# Mutating a minibinder against SufD

The target was SufD, an iron-sulfur cluster assembly protein from Bacilli.

Target sequence: MVITAEDATINWALGLMNEGSQIIDNSTNLIGDRSESALKSVVVGTGDQKINLTSKIVQYGKDTNGYILKHGVMRENASTVFNGIGYIKHGGTRSIANQESRVLMLSENARGDANPILLIDEDDVEAGHAASVGRVDPEQLYYLMSRGISREEAERLVIHGFLDPVVRELPIEDVKRQLREVIELKVNK

Starting binder: DKEEEIKKAKEEMQKAAQKLAEESKDDDDKKNTIYIAMFLFDKDGKLIFLGELYKDGNEVKYSVDIF

The two are predicted to dock like this:
């Protein structure tokens, strides 16, 4: 649990590219006025992994900005649940709470859920969420393979294309490079 | 202020590293990792803290940069 001072910005970047099942909870309290937090995560699930990622930002201060962004790709028999909680408390006037969660299922048995929750105790705020859970378009894979790309390489390209929008939004080049590296390690198995 | 925020950020990275190490004791995940970064900006948008954490198999490593 993280607590912010006035005008402070604290951000998190998560790359969940291990082989084990995981339950991750990340929570940030925006106490100071004009404080901000972005929580950005990428996940690739394989095998029989079950991954539960809960991301919560509670906004007490005025003019705060909370942003939750998650993209996940599930392969084989893997499943994930993305839980997002944006909570603007009474007194958090003019605050902004947004979340976006997307899951791409590459296999018949892959599963994904996205459960965005917005708890808004003020009228003068901006809040929203977008969630999508869907299967890969088989024509996309067929197109790549018709160009001489193996199924395995085609899937790697799709995974990178789906996750890179999250990585691109990060402001630190070293963090972006590290996330791309762990994605590559996961998908090159 | 800045020093207090940095101190809290260091504590949070230590907690995250410890928790991940405890959860990794039975994990035989040699090629895949968990990467976590936490970074803090001041009111002027200047980066003042970067914490990075890696899980590599059963080993958890972390680093902290203060600017």
């Amino acid at each position: 649990m993280v607590i912010t001072a006035e005008d402070a910005t604290i951000n998190w970047a998560l790359g969940l590219m291990n082989e084990g099942s995981q339950i991750i909870d990340n929570s940030t309290n925006l106490i100071g006025d004009r404080s901000e937090s972005a929580l950005k995560s990428v996940v690739v699930g394989t095998g029989d992994q079950k991954i539960n990622l809960t991301s919560k930002i509670v906004q007490y201060g005025k003019d705060t900005n909370g942003y939750i962004l998650k993209h996940g790709v599930m392969r084989e028999n893997a499943s994930t649940v993305f839980n997002g909680i944006g909570y603007i408390k009474h007194g958090g006037t003019r605050s902004i709470a947004n979340q976006e969660s997307r899951v791409l299922m590459l296999s018949e048995n892959a599963r994904g859920d996205a459960n965005p929750i917005l708890l808004i105790d003020e009228d003068d705020v901006e809040a929203g969420h977008a969630a999508s859970v869907g299967r890969v378009d088989p024509e996309q894979l067929y197109y790549l393979m018709s160009r001489g790309i193996s199924r395995e390489e085609a899937e790697r390209l799709v995974i990178h294309g789906f996750l890179d929008p999250v990585v691109r939004e990060l402001p630190i080049e070293d963090v972006k490079r590290q996330l791309r590296e762990v994605i590559e390690l996961k998908v090159n198995k | 202020d800045k020093e207090e925020e940095i101190k809290k950020a260091k504590e949070e990275m230590q907690k995250a590293a410890q928790k991940l190490a405890e959860e990794s004791k039975d994990d035989d995940d040699k090629k895949n990792t968990i990467y976590i970064a936490m970074f803090l900006f001041d009111k002027d948008g200047k980066l003042i803290f970067l914490g990075e954490l890696y899980k590599d198999g059963n080993e958890v490593k972390y680093s902290v940069d203060i600017f």

All structures and binding effects described here were computed, and none was measured experimentally.

## Trial 1: E5F, A37V, K55E

The binder's helical Glu5 lay against target Thr4 and Ala5, hydrogen-bonding to the latter's backbone. Binder Ala37, on the first strand, paired with target Ala13 and touched Val175, while binder Lys55 grazed target Asn18.

The variant scored far below the starting design, which remained the incumbent. The binder shifted on the target, Phe5 lost the hydrogen bond, and Val37 kept alanine's partners. The lost bond or the extra bulk may have contributed.

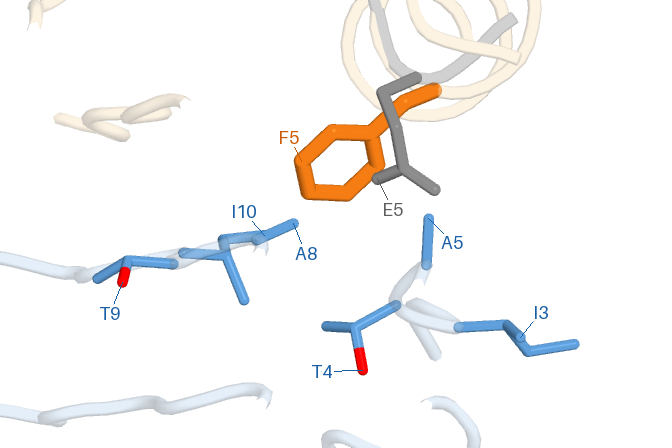
E5F near target Thr4, Ala5 and Ala8, with the old side chain gray, the new one orange and target residues blue. Only one of the repeated predictions is pictured each time, with dashes for its possible hydrogen bonds; only those that persist from model to model count as bonds in the text.

## Trial 2: E12G, F39I, Y54L

Binder Glu12 bonded to the backbone of target Met1 and touched Val2. Binder Phe39 paired with target Asn11 and rested against Pro171 and Ile172, and binder Tyr54 hydrogen-bonded to target Gln178.

Predicted affinity was lower. Ile39 retained its neighbours, but Gly12 had no lasting contact and Leu54 could not supply tyrosine's hydrogen bond. Glycine may also have loosened the binder's helix.

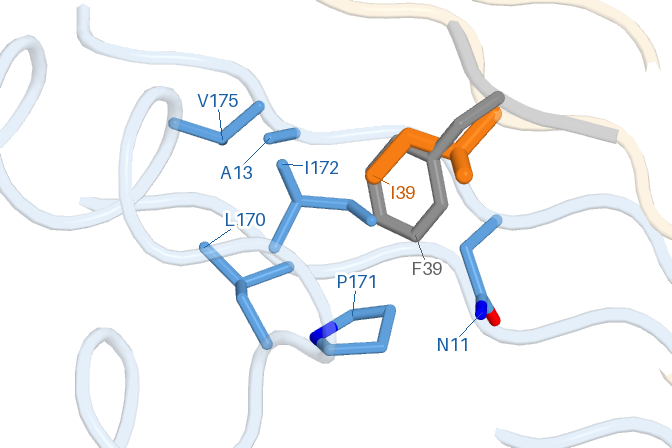
F39I beside target Asn11, Pro171 and Ile172.

## Trial 3: F39H, E52D

Binder Phe39 covered the target's nonpolar Pro171 and Ile172, while binder Glu52, on the second strand, sat near the similarly charged target Asp174.

The modelled interface deteriorated, even though His39 added a hydrogen bond to target Asn11 and the shorter Asp52 withdrew from the like charge. A polar ring may have been a poor cover for that hydrophobic patch.

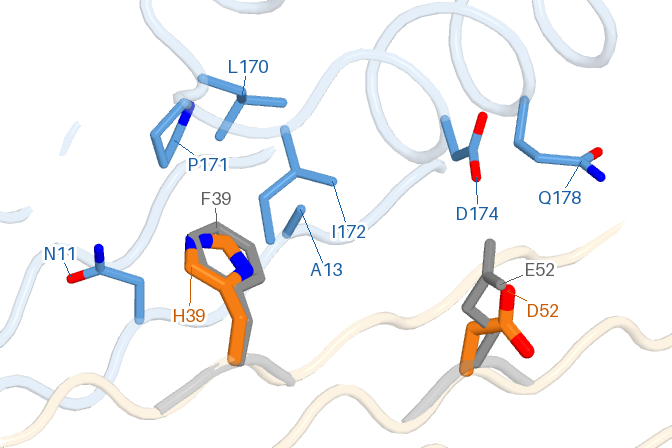
F39H and E52D with target Asn11, Pro171, Ile172 and Asp174.

## Trial 4: Y35D, Y54D

Binder Tyr35 paired with target Gly15 and laid its ring against Val175, Gln178, Leu179 and Val182 on a target helix. Binder Tyr54 also met Gln178.

By the model, this variant was far less likely to bind, and it could not be placed reliably. Two short, charged side chains probably could not replace rings against a largely hydrophobic helix face.

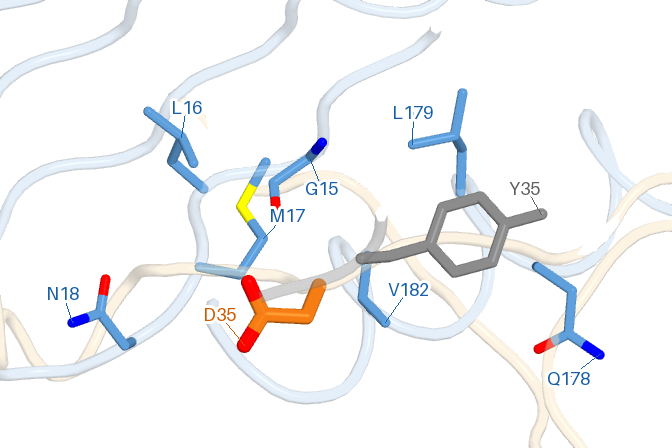
Y35D near target Gln178, Leu179 and Val182, with the variant laid onto the earlier design's pose.

## Trial 5: A37F

Binder Ala37 paired with the backbone of target Ala13 and pointed its methyl group at Val175.

The mutation was predicted to be harmful. Phe37 reached further, to target Gln178 and Leu179, but binder Asp29 and Asn32 lost contact with target Asn18. The ring perhaps crowded the space between the target's strand and helix, showing that a longer reach need not mean a better fit.

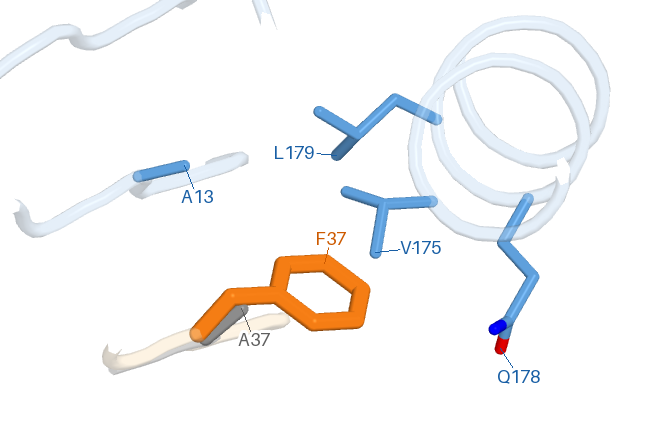
A37F among target Ala13, Val175, Gln178 and Leu179.

## Trial 6: D27N, Y35H, F39H

Binder Asp27, in a loop, only brushed target Asn18 and Gly20. Binder Tyr35 and Phe39 covered the target's Val175–Val182 helix face and Pro171–Ile172 loop, respectively.

Predicted affinity was much lower, and no dependable binding arrangement emerged. Making both rings more polar was the likely cause, although their effects could not be separated from that of D27N.

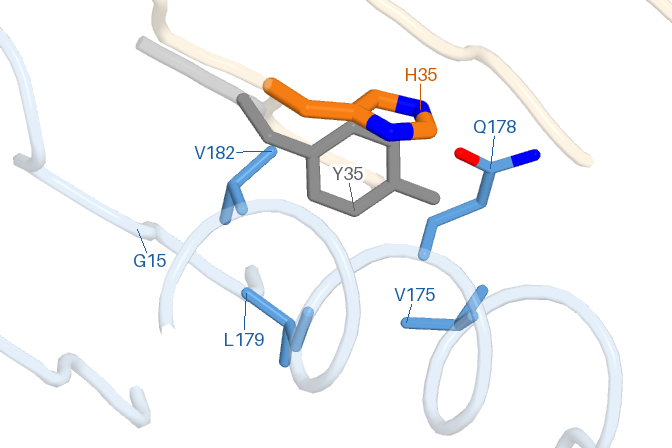
Y35H near target Val175, Leu179 and Val182, with the variant superimposed on the earlier design's pose.

## Trial 7: K31R

Binder Lys31, in the loop before the first strand, made glancing contact with target Leu185 and Lys189.

The variant scored about level with the incumbent and was not kept. Arg31 settled against target Lys189, while binder Tyr54 lost its bond to target Gln178. Exchanging one long, positive side chain for another at the interface's edge apparently mattered little.

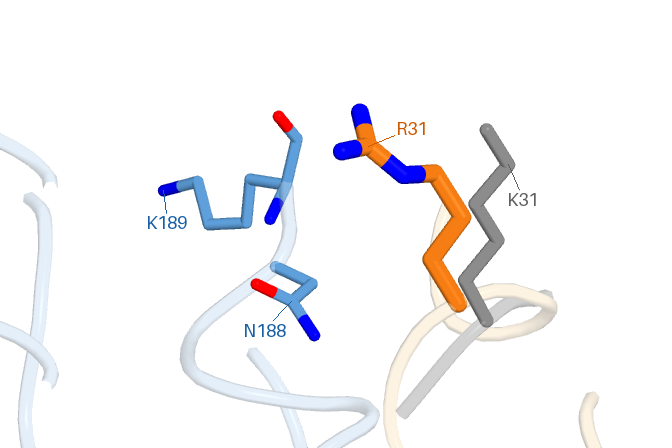
K31R beside target Asn188 and Lys189.

## Trial 8: M38Q, L40V, D42F

Binder Met38 nestled against target Val2, Ile10 and Trp12, and binder Leu40 also touched Ile10. Binder Asp42 skimmed target Asp7.

The modelled interface deteriorated sharply, leaving the binder's position uncertain. Putting polar glutamine into a hydrophobic cluster was a plausible cause, but this trial isolated none of the mutations.

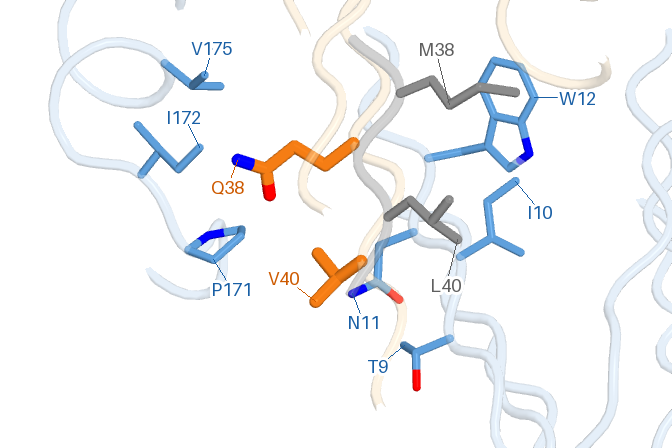
M38Q and L40V with target Thr9, Ile10 and Trp12.

## Trial 9: K2L, M38L

Binder Lys2, early in the helix, had no persistent target partner. Binder Met38 lay among target Val2, Ile10 and Trp12.

Predicted affinity was higher, and the variant became the incumbent. Leu38 kept target Ile10 and Trp12 but not Val2, and Leu2 lightly touched target Ala5. Binder Glu5 gained hydrogen bonds to target Thr4, while binder Glu12 lost its hold on target Met1 and Val2. Leucine may have suited the hydrophobic cluster better, or the helix may have settled more favorably.

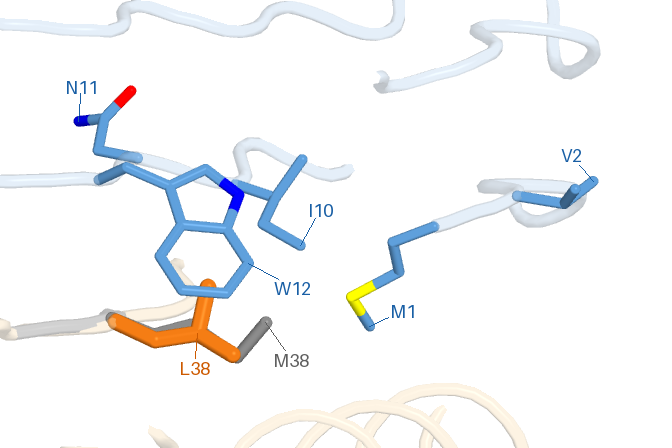
M38L next to target Val2, Ile10 and Trp12.

## Trial 10: Y35M, L38V, F41R

Binder Tyr35 covered the target helix, and binder Leu38 met target Ile10 and Trp12. Binder Phe41 paired with target Thr9 and leaned on Pro171.

This combination scored far below the incumbent, with no trustworthy model of the complex. Removing two rings, shortening a hydrophobic side chain and adding a charge probably stripped too much packing from the strand.

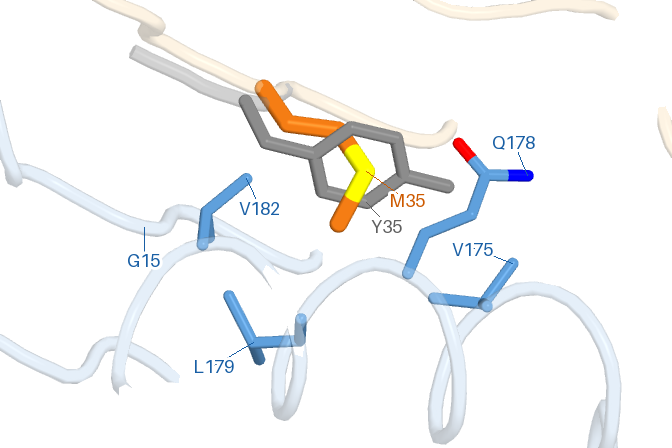
Y35M facing target Val175, Gln178, Leu179 and Val182.

## Trial 11: E5S, A37F

Binder Glu5 now touched target Ile3 and hydrogen-bonded to Thr4 and Ala5. Binder Ala37 still faced target Val175.

The model judged the variant less likely to bind. Ser5 bonded to the backbone of target Ile3 and Ala5. Phe37 again reached target Gln178 and Leu179, and binder Asn32 again lost packing on target Asn18. Since A37F alone had been predicted to be harmful, it was the likelier culprit.

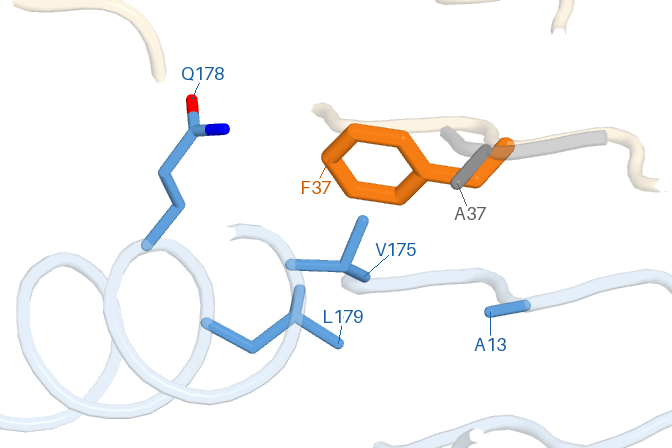
A37F against target Ala13, Val175, Gln178 and Leu179.

## Trial 12: E5S, D29H, K31N

Binder Glu5 bonded to target Thr4 and Ala5. In the binder's loop, Asp29 now had no regular partner, and the backbone of Lys31 bonded to target Lys189.

The modelled interface improved, and all three mutations were carried forward. Ser5 bonded to the backbone of target Ile3, His29 stayed clear of the target, and Asn31 brushed target Met17, Glu19 and Lys189. Binder Glu12 regained target Met1 and Val2, and binder Asn32 gained a bond to the backbone of target Glu19. The benefit may have come from these neighbouring adjustments, but could not be assigned to one mutation.

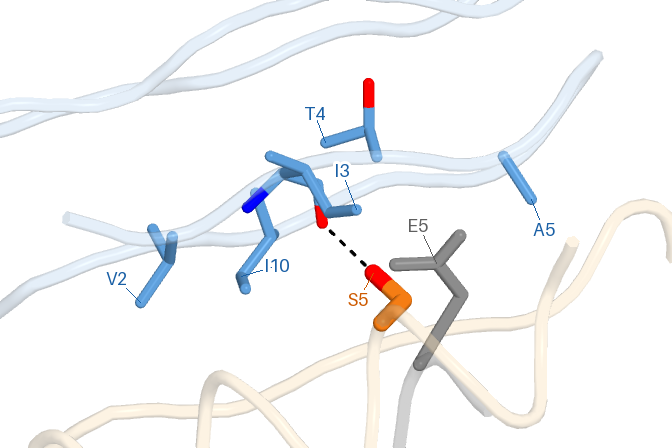
E5S alongside target Ile3, Thr4 and Ala5.

## Trial 13: L40V

Binder Leu40, late in the first strand, rested on target Ile10.

This mutation was predicted to be helpful and joined the incumbent. Val40 touched the same residue, so the contacts did not explain the gain. Valine's preference for β-strands may have steadied the binding edge. In hindsight, the other mutations in trial 8, or the different background, probably accounted for that result.

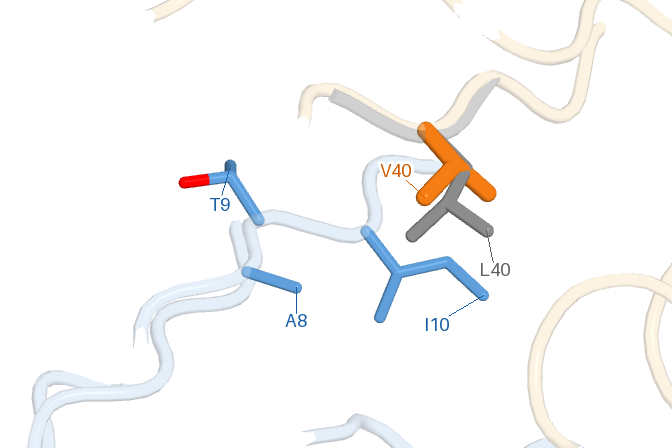
L40V near target Ala8, Thr9 and Ile10.

## Trial 14: N32R, I36A, Y54F

Binder Asn32 touched target Asn18 and bonded to the backbone of Glu19. Binder Ile36 lay on target Trp12 and Leu14, and binder Tyr54 now rested on target Val182.

Against the incumbent, predicted affinity was lower. Arg32 turned to target Gln178 and Val182, hydrogen-bonding to the former, while Ala36 and Phe54 made only faint contact. The new bond probably could not offset the lost hydrophobic packing and loop contacts.

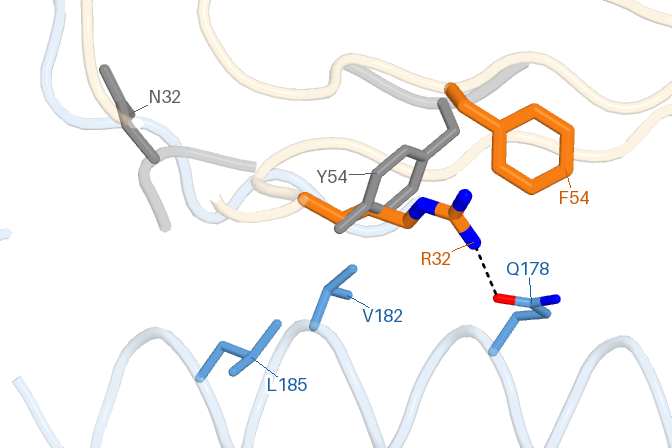
N32R and Y54F near target Gln178, Val182 and Leu185, with the old binder laid onto the new pose.

## Trial 15: D1E, F39L

Binder Asp1 grazed target Ala5, and binder Phe39 sat against target Asn11, Pro171 and Ile172.

The pair was predicted to be harmless but brought no gain, so the incumbent stayed. Glu1 remained peripheral, and Leu39 kept target Asn11 and Ile172 while losing Pro171. This suggested that position 39 did not strictly require an aromatic ring.

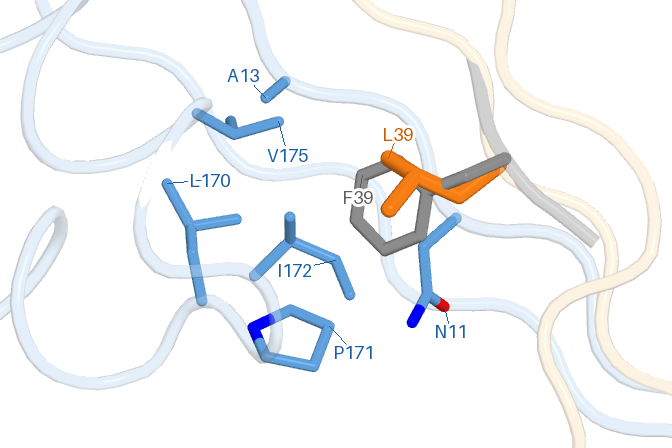
F39L with target Asn11, Pro171 and Ile172.

## The final design

The best design came from trial 13 and carried K2L, E5S, D29H, K31N, M38L and L40V. It scored far above the start, with a confidently predicted interface.

Final binder: DLEESIKKAKEEMQKAAQKLAEESKDDDHKNNTIYIALFVFDKDGKLIFLGELYKDGNEVKYSVDIF

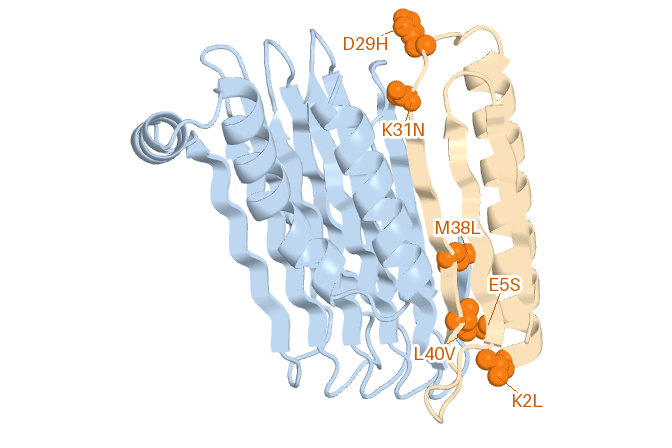
The final complex, with the target pale blue, the binder pale orange and side chains that differ from the start as orange spheres.

## What SufD wants from a binder

The predictions favored a binder strand, residues 33–41, paired backbone to backbone with the target's Thr9–Asn18 stretch. On one face, they favored Tyr35 against the target helix, a small Ala37 by target Val175, phenylalanine or leucine at 39 by target Ile172, and Phe41 by target Pro171. On the other, hydrophobic Ile34, Ile36, Leu38 and Val40 covered target Leu16, Leu14, Trp12 and Ile10.

Around that strand, the best model used binder Ser5 and Glu12 to bond to the target's N-terminal backbone, binder Asn32 to hold target Glu19, and binder Tyr54 to cover target Val182.

The predictions disfavored phenylalanine at binder position 37, along with variants that put polar or charged residues at 35, 38, 39 or 41, or cut Ile36 down to alanine. Only the effects of A37F, K31R and L40V were tested singly, so the other preferences remained inferences from combined mutations and modelled contacts.